# A nanobody against a DUF493 domain-containing protein

Our target was a DUF493 domain-containing protein from Campylobacterales, possibly a single domain of it: MIDLSKETLALNYPCTWIYKLVCHHEKDIKEIVVDVLKTREHSVKESKTSSKGKYKSYSLELLVHNEDDRKELYKLLSDHEHIKMII

Our starting binder was this nanobody: QVQLQESGGGLVQAGGSLRLSCAASGTTLSMGSGGWYRQAPGKEREFVATILSTGRTIYADSVKGRFTISRDNAKNTVYLQMNSLKPEDTAVYYCAVLIWDEDYGPRQYYYWGQGTQVTVSS

A model of the two together, with the target as the first chain:
């Protein structure tokens, strides 16, 4: 069940991971995410705390295979021309 | 504190079926993915299946077509329906749930159950 002695940060790959993305409200987040992920299975939805202004935030959830995969995806997402930032 | 209650394991003959359940309680944070891993004695833990917060599913190749993962958000529960069981499926099955803090920044947490034994006899 729960291990009350632990706030463990160890990741056991493969595991799911969430990236919180900020994009201009006029951009189609689904197209941006597919551009990076191609055929990888994922879920994307607007964050509950997303602003109503110029930028919106989204949660991207997918299975990452190892630490290199998680870091490379961060880099690809952060380098995408239509992703303003990753929170 | 988040608590995971696993159930549904046991002894079954090859070709049989079992349904595992994992109920999460003790949190107001959003439940993201829920999934299952398994570990046979002397082997490394391996991924079995996960279901994402939107309902999308991902399976290990060794279980595709035989296992089905599902979730009931009203009960905060993840299920693993295991059909056509083989002796090779014998292992301790662990539930793992991703909980994330959507309101307080990008913190996300994994919680693990204690495991439930599945034994498939030939």
């Amino acid at each position: 069940m729960i291990d009350l002695s632990k706030e463990t940060l160890a990741l056991n790959y493969p595991c799911t991971w969430i990236y919180k993305l900020v994009c201009h409200h006029e951009k189609d987040i689904k197209e941006i995410v597919v551009d990076v992920l191609k055929t990888r299975e994922h879920s994307v939805k607007e964050s509950k705390t997303s602003s109503k202004g110029k930028y919106k935030s989204y949660s991207l959830e997918l299975l990452v295979h190892n630490e290199d995969d998680r870091k490379e995806l961060y880099k690809l997402l952060s380098d995408h021309e239509h992703i303003k930032m990753i929170i | 504190q988040v608590q995971l209650q696993e159930s549904g394991g046991g002894l079954v003959q090859a070709g049989g079926s079992l349904r595992l359940s994992c109920a999460a309680s003790g949190t107001t944070l959003s439940m993201g993915s829920g999934g299952w891993y398994r570990q046979a004695p002397g082997k490394e833990r391996e991924f079995v299946a996960t279901i994402l917060s939107t309902g999308r599913t991902i399976y290990a190749d060794s279980v595709k077509g035989r296992f089905t993962i599902s979730r009931d958000n009203a009960k905060n529960t993840v299920y693993l329906q295991m059909n056509s069981l083989k002796p090779e499926d014998t292992a301790v099955y662990y539930c793992a749930v991703l909980i994330w803090d959507e309101d307080y920044g990008p913190r996300q947490y994994y919680y693990w159950g204690q495991g439930t034994q599945v034994t498939v006899s030939s």

The site centred on the target's strands, at C15 to K20, S43 to K45, E61 and L63, with neighbouring loops around the rim. The nanobody met it mainly through CDR2, CDR3 and part of its framework. Numbering runs straight along each chain and follows no antibody scheme.

Every structure and outcome you will meet here was computed, and none was checked by experiment. We compare each variant with the current lead, which at first was the starting design.

## The CDR2 side

The first variant combined L52→I and I58→M in the binder's CDR2. L52 had rested against the target's H42, S43 and E61, and I58 against its E41 and L63. What the pair produced was far weaker predicted binding, with no reliable placement on the target. Both swaps kept a hydrophobic side chain, so shape may have mattered here, though we cannot say at which position.

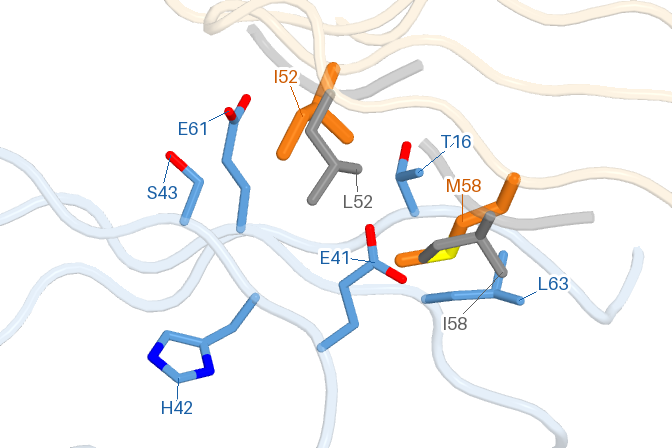
L52→I and I58→M near target E41, H42, S43, E61 and L63, with old side chains gray, new ones orange and target residues blue. Throughout, dashed lines are the polar contacts of just the one model drawn; some don't hold up in repeat predictions, and the text doesn't count them.

Next came L52→R with S53→Y. Beside the binder's L52, S53 had hydrogen-bonded to target E61 through both side chain and backbone. For predicted binding, this was very harmful, and again the complex could not be modelled with confidence. Two larger side chains may have crowded a close-fitting patch.

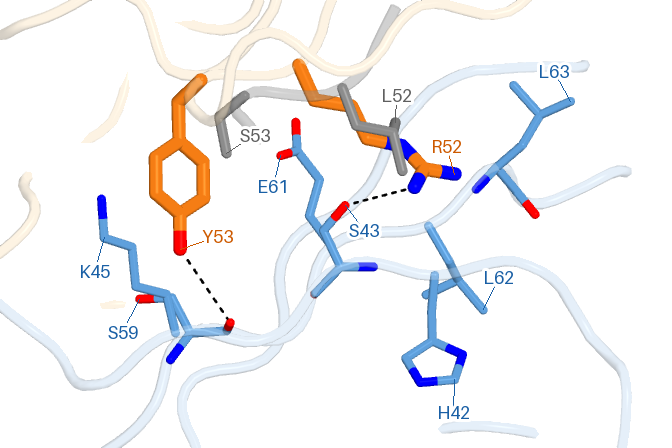
L52→R and S53→Y near target H42, S43, K45, E61 and L63.

## The charged rim

Then we had R56→D in CDR2 and E102→D in CDR3. R56 had formed a salt bridge with target E41 and a hydrogen bond to the backbone of target H42, while E102 had hydrogen-bonded to the target's K20 and K48. Together the swaps likely disfavored complex formation. D102 made a salt bridge with target K20, but D56 only grazed target H42 and S43, and the binder's L52 lost its packing on S43. An acid near the target's E41 was a plausible liability, although neither swap was tested alone.

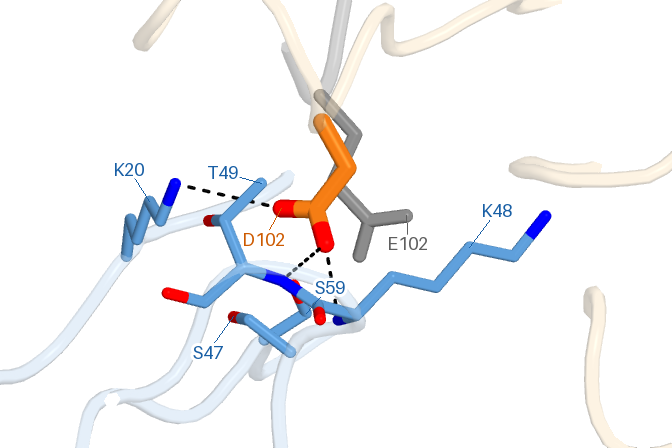
E102→D near target K20, S47, K48 and T49.

Now consider M31→E in CDR1 with P106→G in CDR3. M31 had made no lasting contact, and P106 had leaned on target I87. The result was tighter predicted binding, and this variant became the current lead.

E31 formed a salt bridge with target K48, while G106 stayed clear of the target. The pose also shifted: the binder's L98 reached target W17, and its W100 and E102 met target K20 through packing and a salt bridge, respectively. A few contacts went, including the binder's W112 on target N12. The new charge pair, a more flexible CDR3, or both could explain the gain.

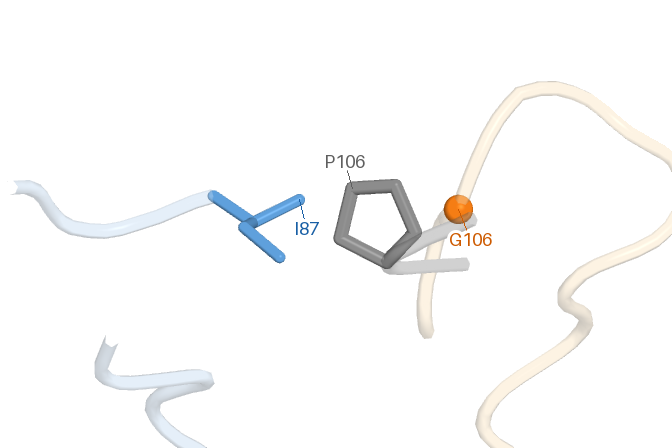
P106→G beside target I87.

## CDR3 and its surroundings

Y111→V replaced a CDR3 tyrosine that had no persistent contact with the target. For predicted binding, it was essentially inconsequential, and the current lead stayed. Valine made no steady contact either. The binder's Y37 and W112 picked up target N12, with no evident benefit.

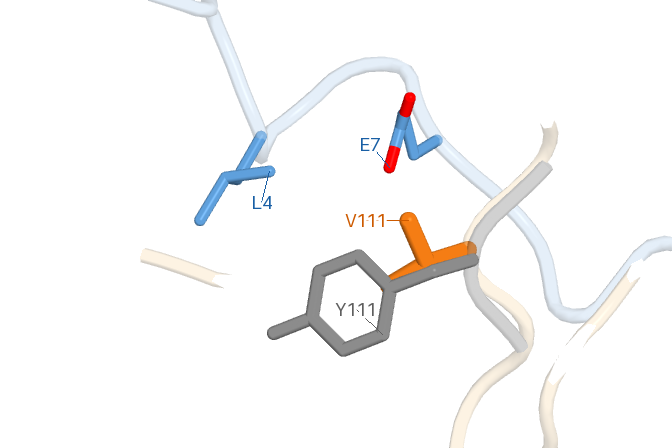
Y111→V near target L4 and E7.

Q108→E changed a CDR3 glutamine that had lain against target W17 and I18 and hydrogen-bonded to the backbone of I18. This swap likely disfavored complex formation. E108 kept only the packing on W17, and the binder's W100 lost target I18 too. Glutamate has nearly the same shape as glutamine, but it carries a charge and lacks the amide's hydrogen-bond donor, which probably made it a poor partner for this strand.

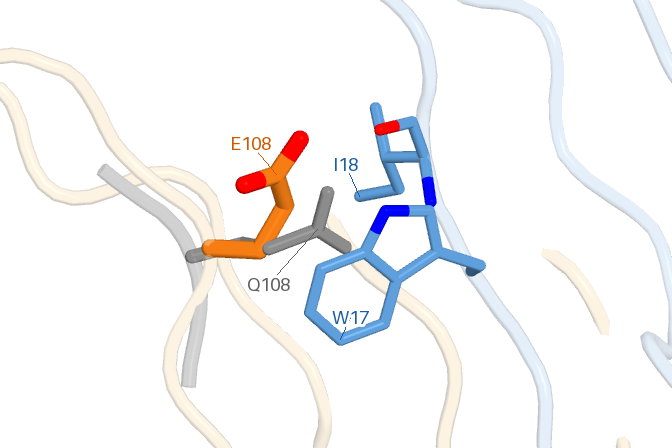
Q108→E beside target W17 and I18.

We return to the binder's Y111, still without a steady target contact, for Y111→D. What it produced was weaker predicted binding. Aspartate found no partner, while the binder's L98 lost its packing on target T16 and its E102 lost target T49. Since valine had been tolerated, the charge may have unsettled the loop, but the direct contacts do not explain the result.

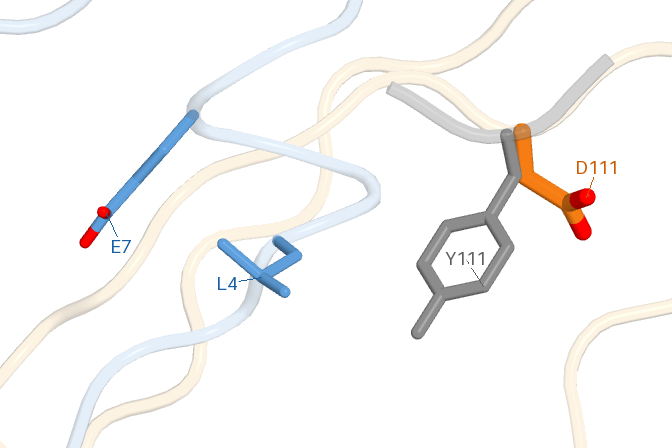
Y111→D near target L4 and E7.

The next variant paired S53→N in CDR2 with L98→E in CDR3. S53 had been hydrogen-bonding to target K45 and E61, and L98 had covered target T16, W17 and I18. For modelled binding, the pair was severely harmful, leaving no trustworthy arrangement of the complex. Burying a carboxylate against that largely nonpolar patch would be costly, though the asparagine may have contributed as well.

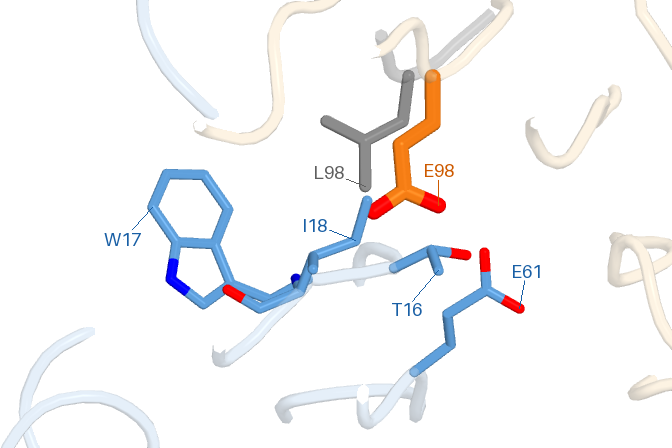
L98→E, laid onto the earlier design's pose, near target T16, W17, I18 and E61.

L98→A then changed the same binder leucine on its own, cutting back the side chain that spanned target T16 to I18. It likely disfavored complex formation. Alanine just brushed T16, and new contacts from the binder's Q108, Y109 and Y110 did not make up the difference. Read with the previous variant, this suggested that the position needed nonpolar bulk.

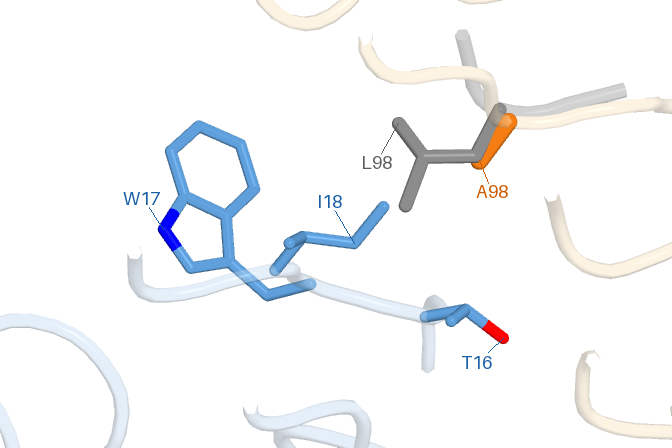
L98→A facing target T16, W17 and I18.

Y104→V altered a CDR3 residue that had only skimmed the target's M1. Predicted binding came out much the same, and the swap was not kept. Valine had no regular target contact, so the ring had probably offered little. Notice that the salt bridge from binder E102 to target K20 also disappeared at no clear cost.

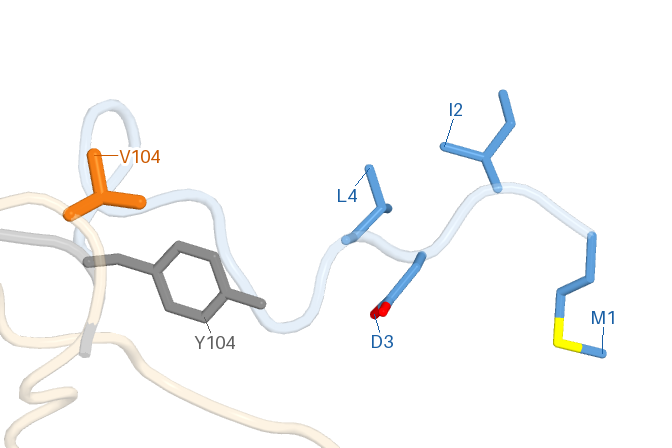
Y104→V near target M1, I2, D3 and L4.

## CDR2 and its neighbours

R56→T brought us back to CDR2. In the current lead, R56 no longer had its salt bridge to target E41, but it still packed against target H42 and hydrogen-bonded to that residue's backbone. For predicted binding, the swap was beneficial, and this variant took over as the current lead.

T56 made only glancing contact with target E41 and H42, while the binder's T54 gained a backbone hydrogen bond to target S43. A short, neutral side chain may have let the loop settle against the strand, without the charge that the earlier aspartate had brought.

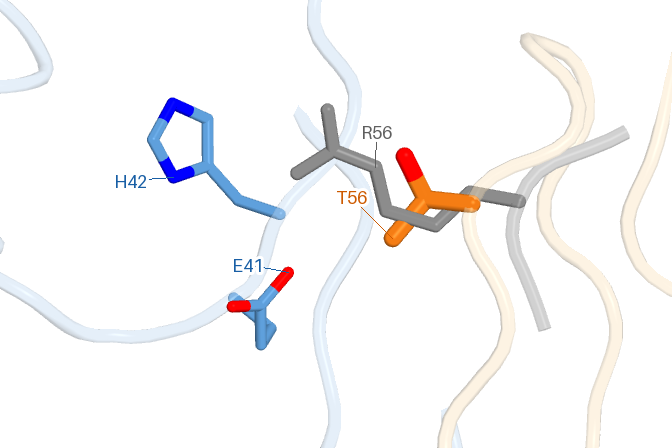
R56→T beside target E41 and H42.

Next were T50→R in CDR2 and Y109→F in CDR3. T50 had hydrogen-bonded to target T16, and Y109 had no stable partner. The combination likely disfavored complex formation, and strongly. R50 still bonded to target T16, and F109 reached target E7. However, the binder's S53 lost its hydrogen bonds to target E61, and its Y37 lost its packing on target C15. The long arginine may have disturbed the middle of the interface, but this variant could not separate the two swaps.

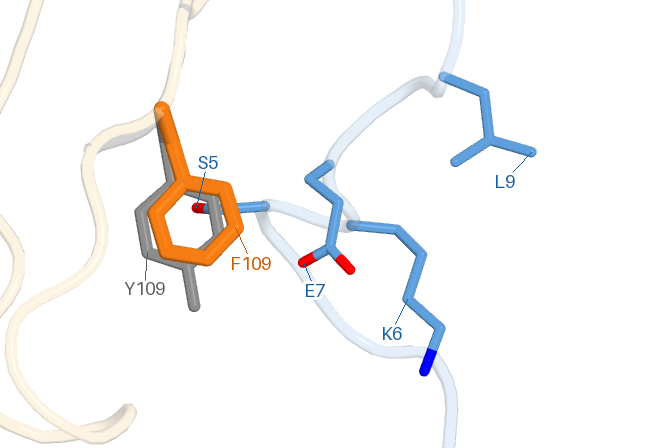
Y109→F near target S5, K6, E7 and L9.

S53→T added a methyl group to the binder serine, which at this stage hydrogen-bonded to target S43 and E61. What it produced was practically unaltered predicted binding, so the serine remained. Threonine held the bonds to E61 and gave up the one to S43, suggesting that either small hydroxyl residue could serve.

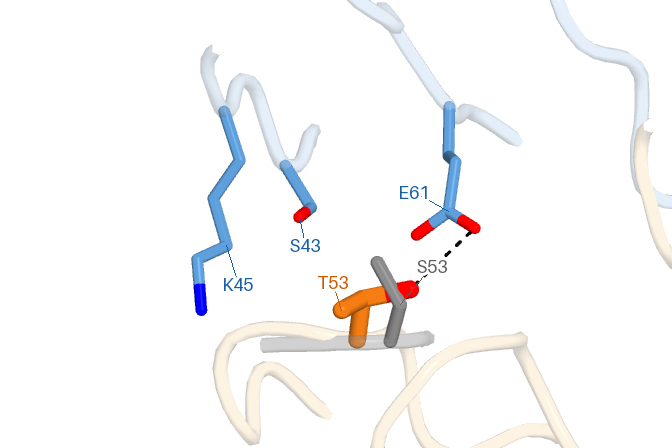
S53→T among target S43, K45 and E61.

In CDR1, S33→V replaced a serine that by now was only lightly touching target T16 and E61. The swap was predicted to be beneficial, and it was carried into the current lead. Valine packed against both residues, and the binder's S53 gained packing and a hydrogen bond with target K45, while its T54 let go of K45. The branched side chain probably filled space that serine had left open. Even polar target residues have carbon atoms to pack against.

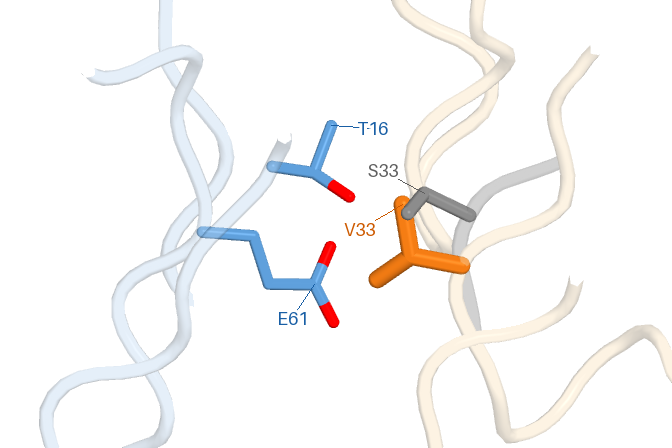
S33→V against target T16 and E61.

## Along the central strands

Q108→V and Y109→K came together in CDR3. Q108 still had its packing on target W17 and I18 and its bond to the I18 backbone, while Y109 now rested on target D3. These swaps likely disfavored complex formation. V108 kept the packing but lost the hydrogen bond, and K109 found no steady partner. Losing that bond was common to both glutamate and valine at position 108, which suggested that it mattered, though here the lysine might share the blame.

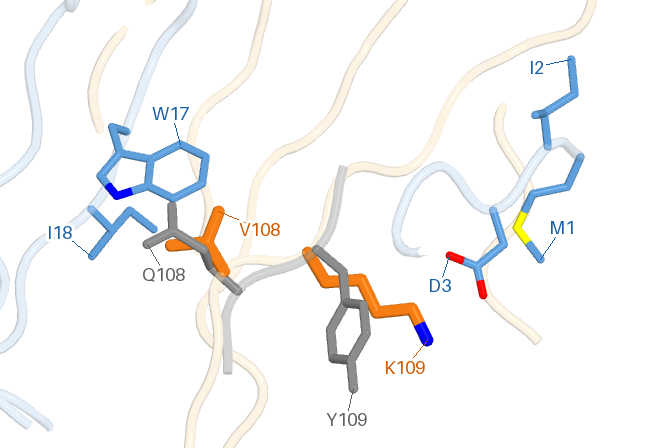
Q108→V and Y109→K near target D3, W17 and I18.

S53→T appeared again, now with the binder's V33 present and the serine bonding to target K45 and E61. Once more, what it produced was about the same predicted binding, and it was not adopted. T53 kept the bonds to E61 and packed against it, but lost K45. The hold on E61 seemed to count for more than the serine's other partners.

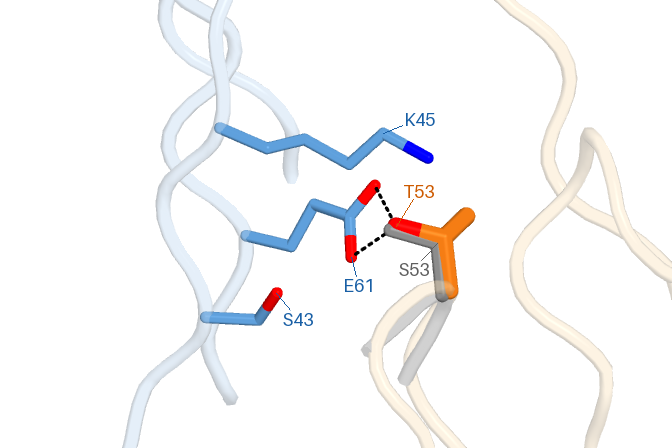
S53→T beside target S43, K45 and E61.

Then came V33→S in CDR1 with Y110→R in CDR3. V33 had packed on target T16 and E61, while Y110 had touched target L4 and hydrogen-bonded to both the side chain and backbone of T16. For predicted binding, the pair was inconsequential, and the current lead stood.

S33 returned to a faint contact, and R110 kept the bonds to target T16 while losing L4. The binder's Y37 gained a bond to the T16 backbone. Because valine had helped earlier, the arginine may have offset its removal, but it was never tried alone.

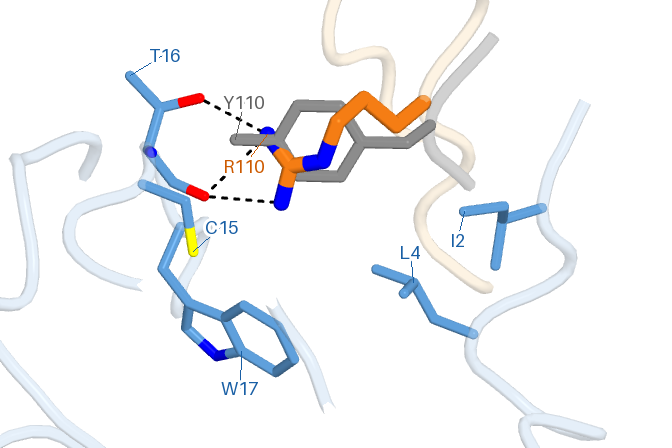
Y110→R near target L4, C15, T16 and W17.

## The whole interface

The best design overall carried M31→E, S33→V, R56→T and P106→G. It was predicted to bind far better than the start, with a confidently modelled interface.

Its sequence was: QVQLQESGGGLVQAGGSLRLSCAASGTTLSEGVGGWYRQAPGKEREFVATILSTGTTIYADSVKGRFTISRDNAKNTVYLQMNSLKPEDTAVYYCAVLIWDEDYGGRQYYYWGQGTQVTVSS

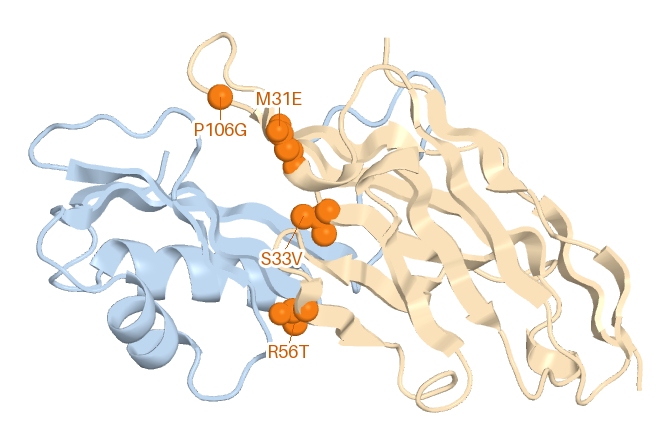
The final complex, with the target pale blue, the binder pale orange and side chains that differ from the start shown as orange spheres.

So what did this target want? Along its T16 to I18 strand, the predictions favored nonpolar bulk at binder position 98, a glutamine at 108 to bond with the backbone, and a compact hydrophobic residue at 33. At binder position 110, tyrosine and arginine both kept the hydrogen bonds to target T16.

Around target S43 and E61, they favored serine or threonine at binder position 53 and a short, neutral residue at 56. The binder's T50, L52 and I58 seemed best left alone, although each was changed only in a pair. At the rim, an acid at binder position 31 facing target K48 was favored in company with glycine at 106. Binder positions 104 and 111 tolerated valine.

The predictions argued against shrinking the binder's L98 and against acids at its positions 108 and 111. With less certainty, they also argued against acids at 56 and 98, and against large side chains at 50, 52 and 53, where CDR2 lay close to the target's strands.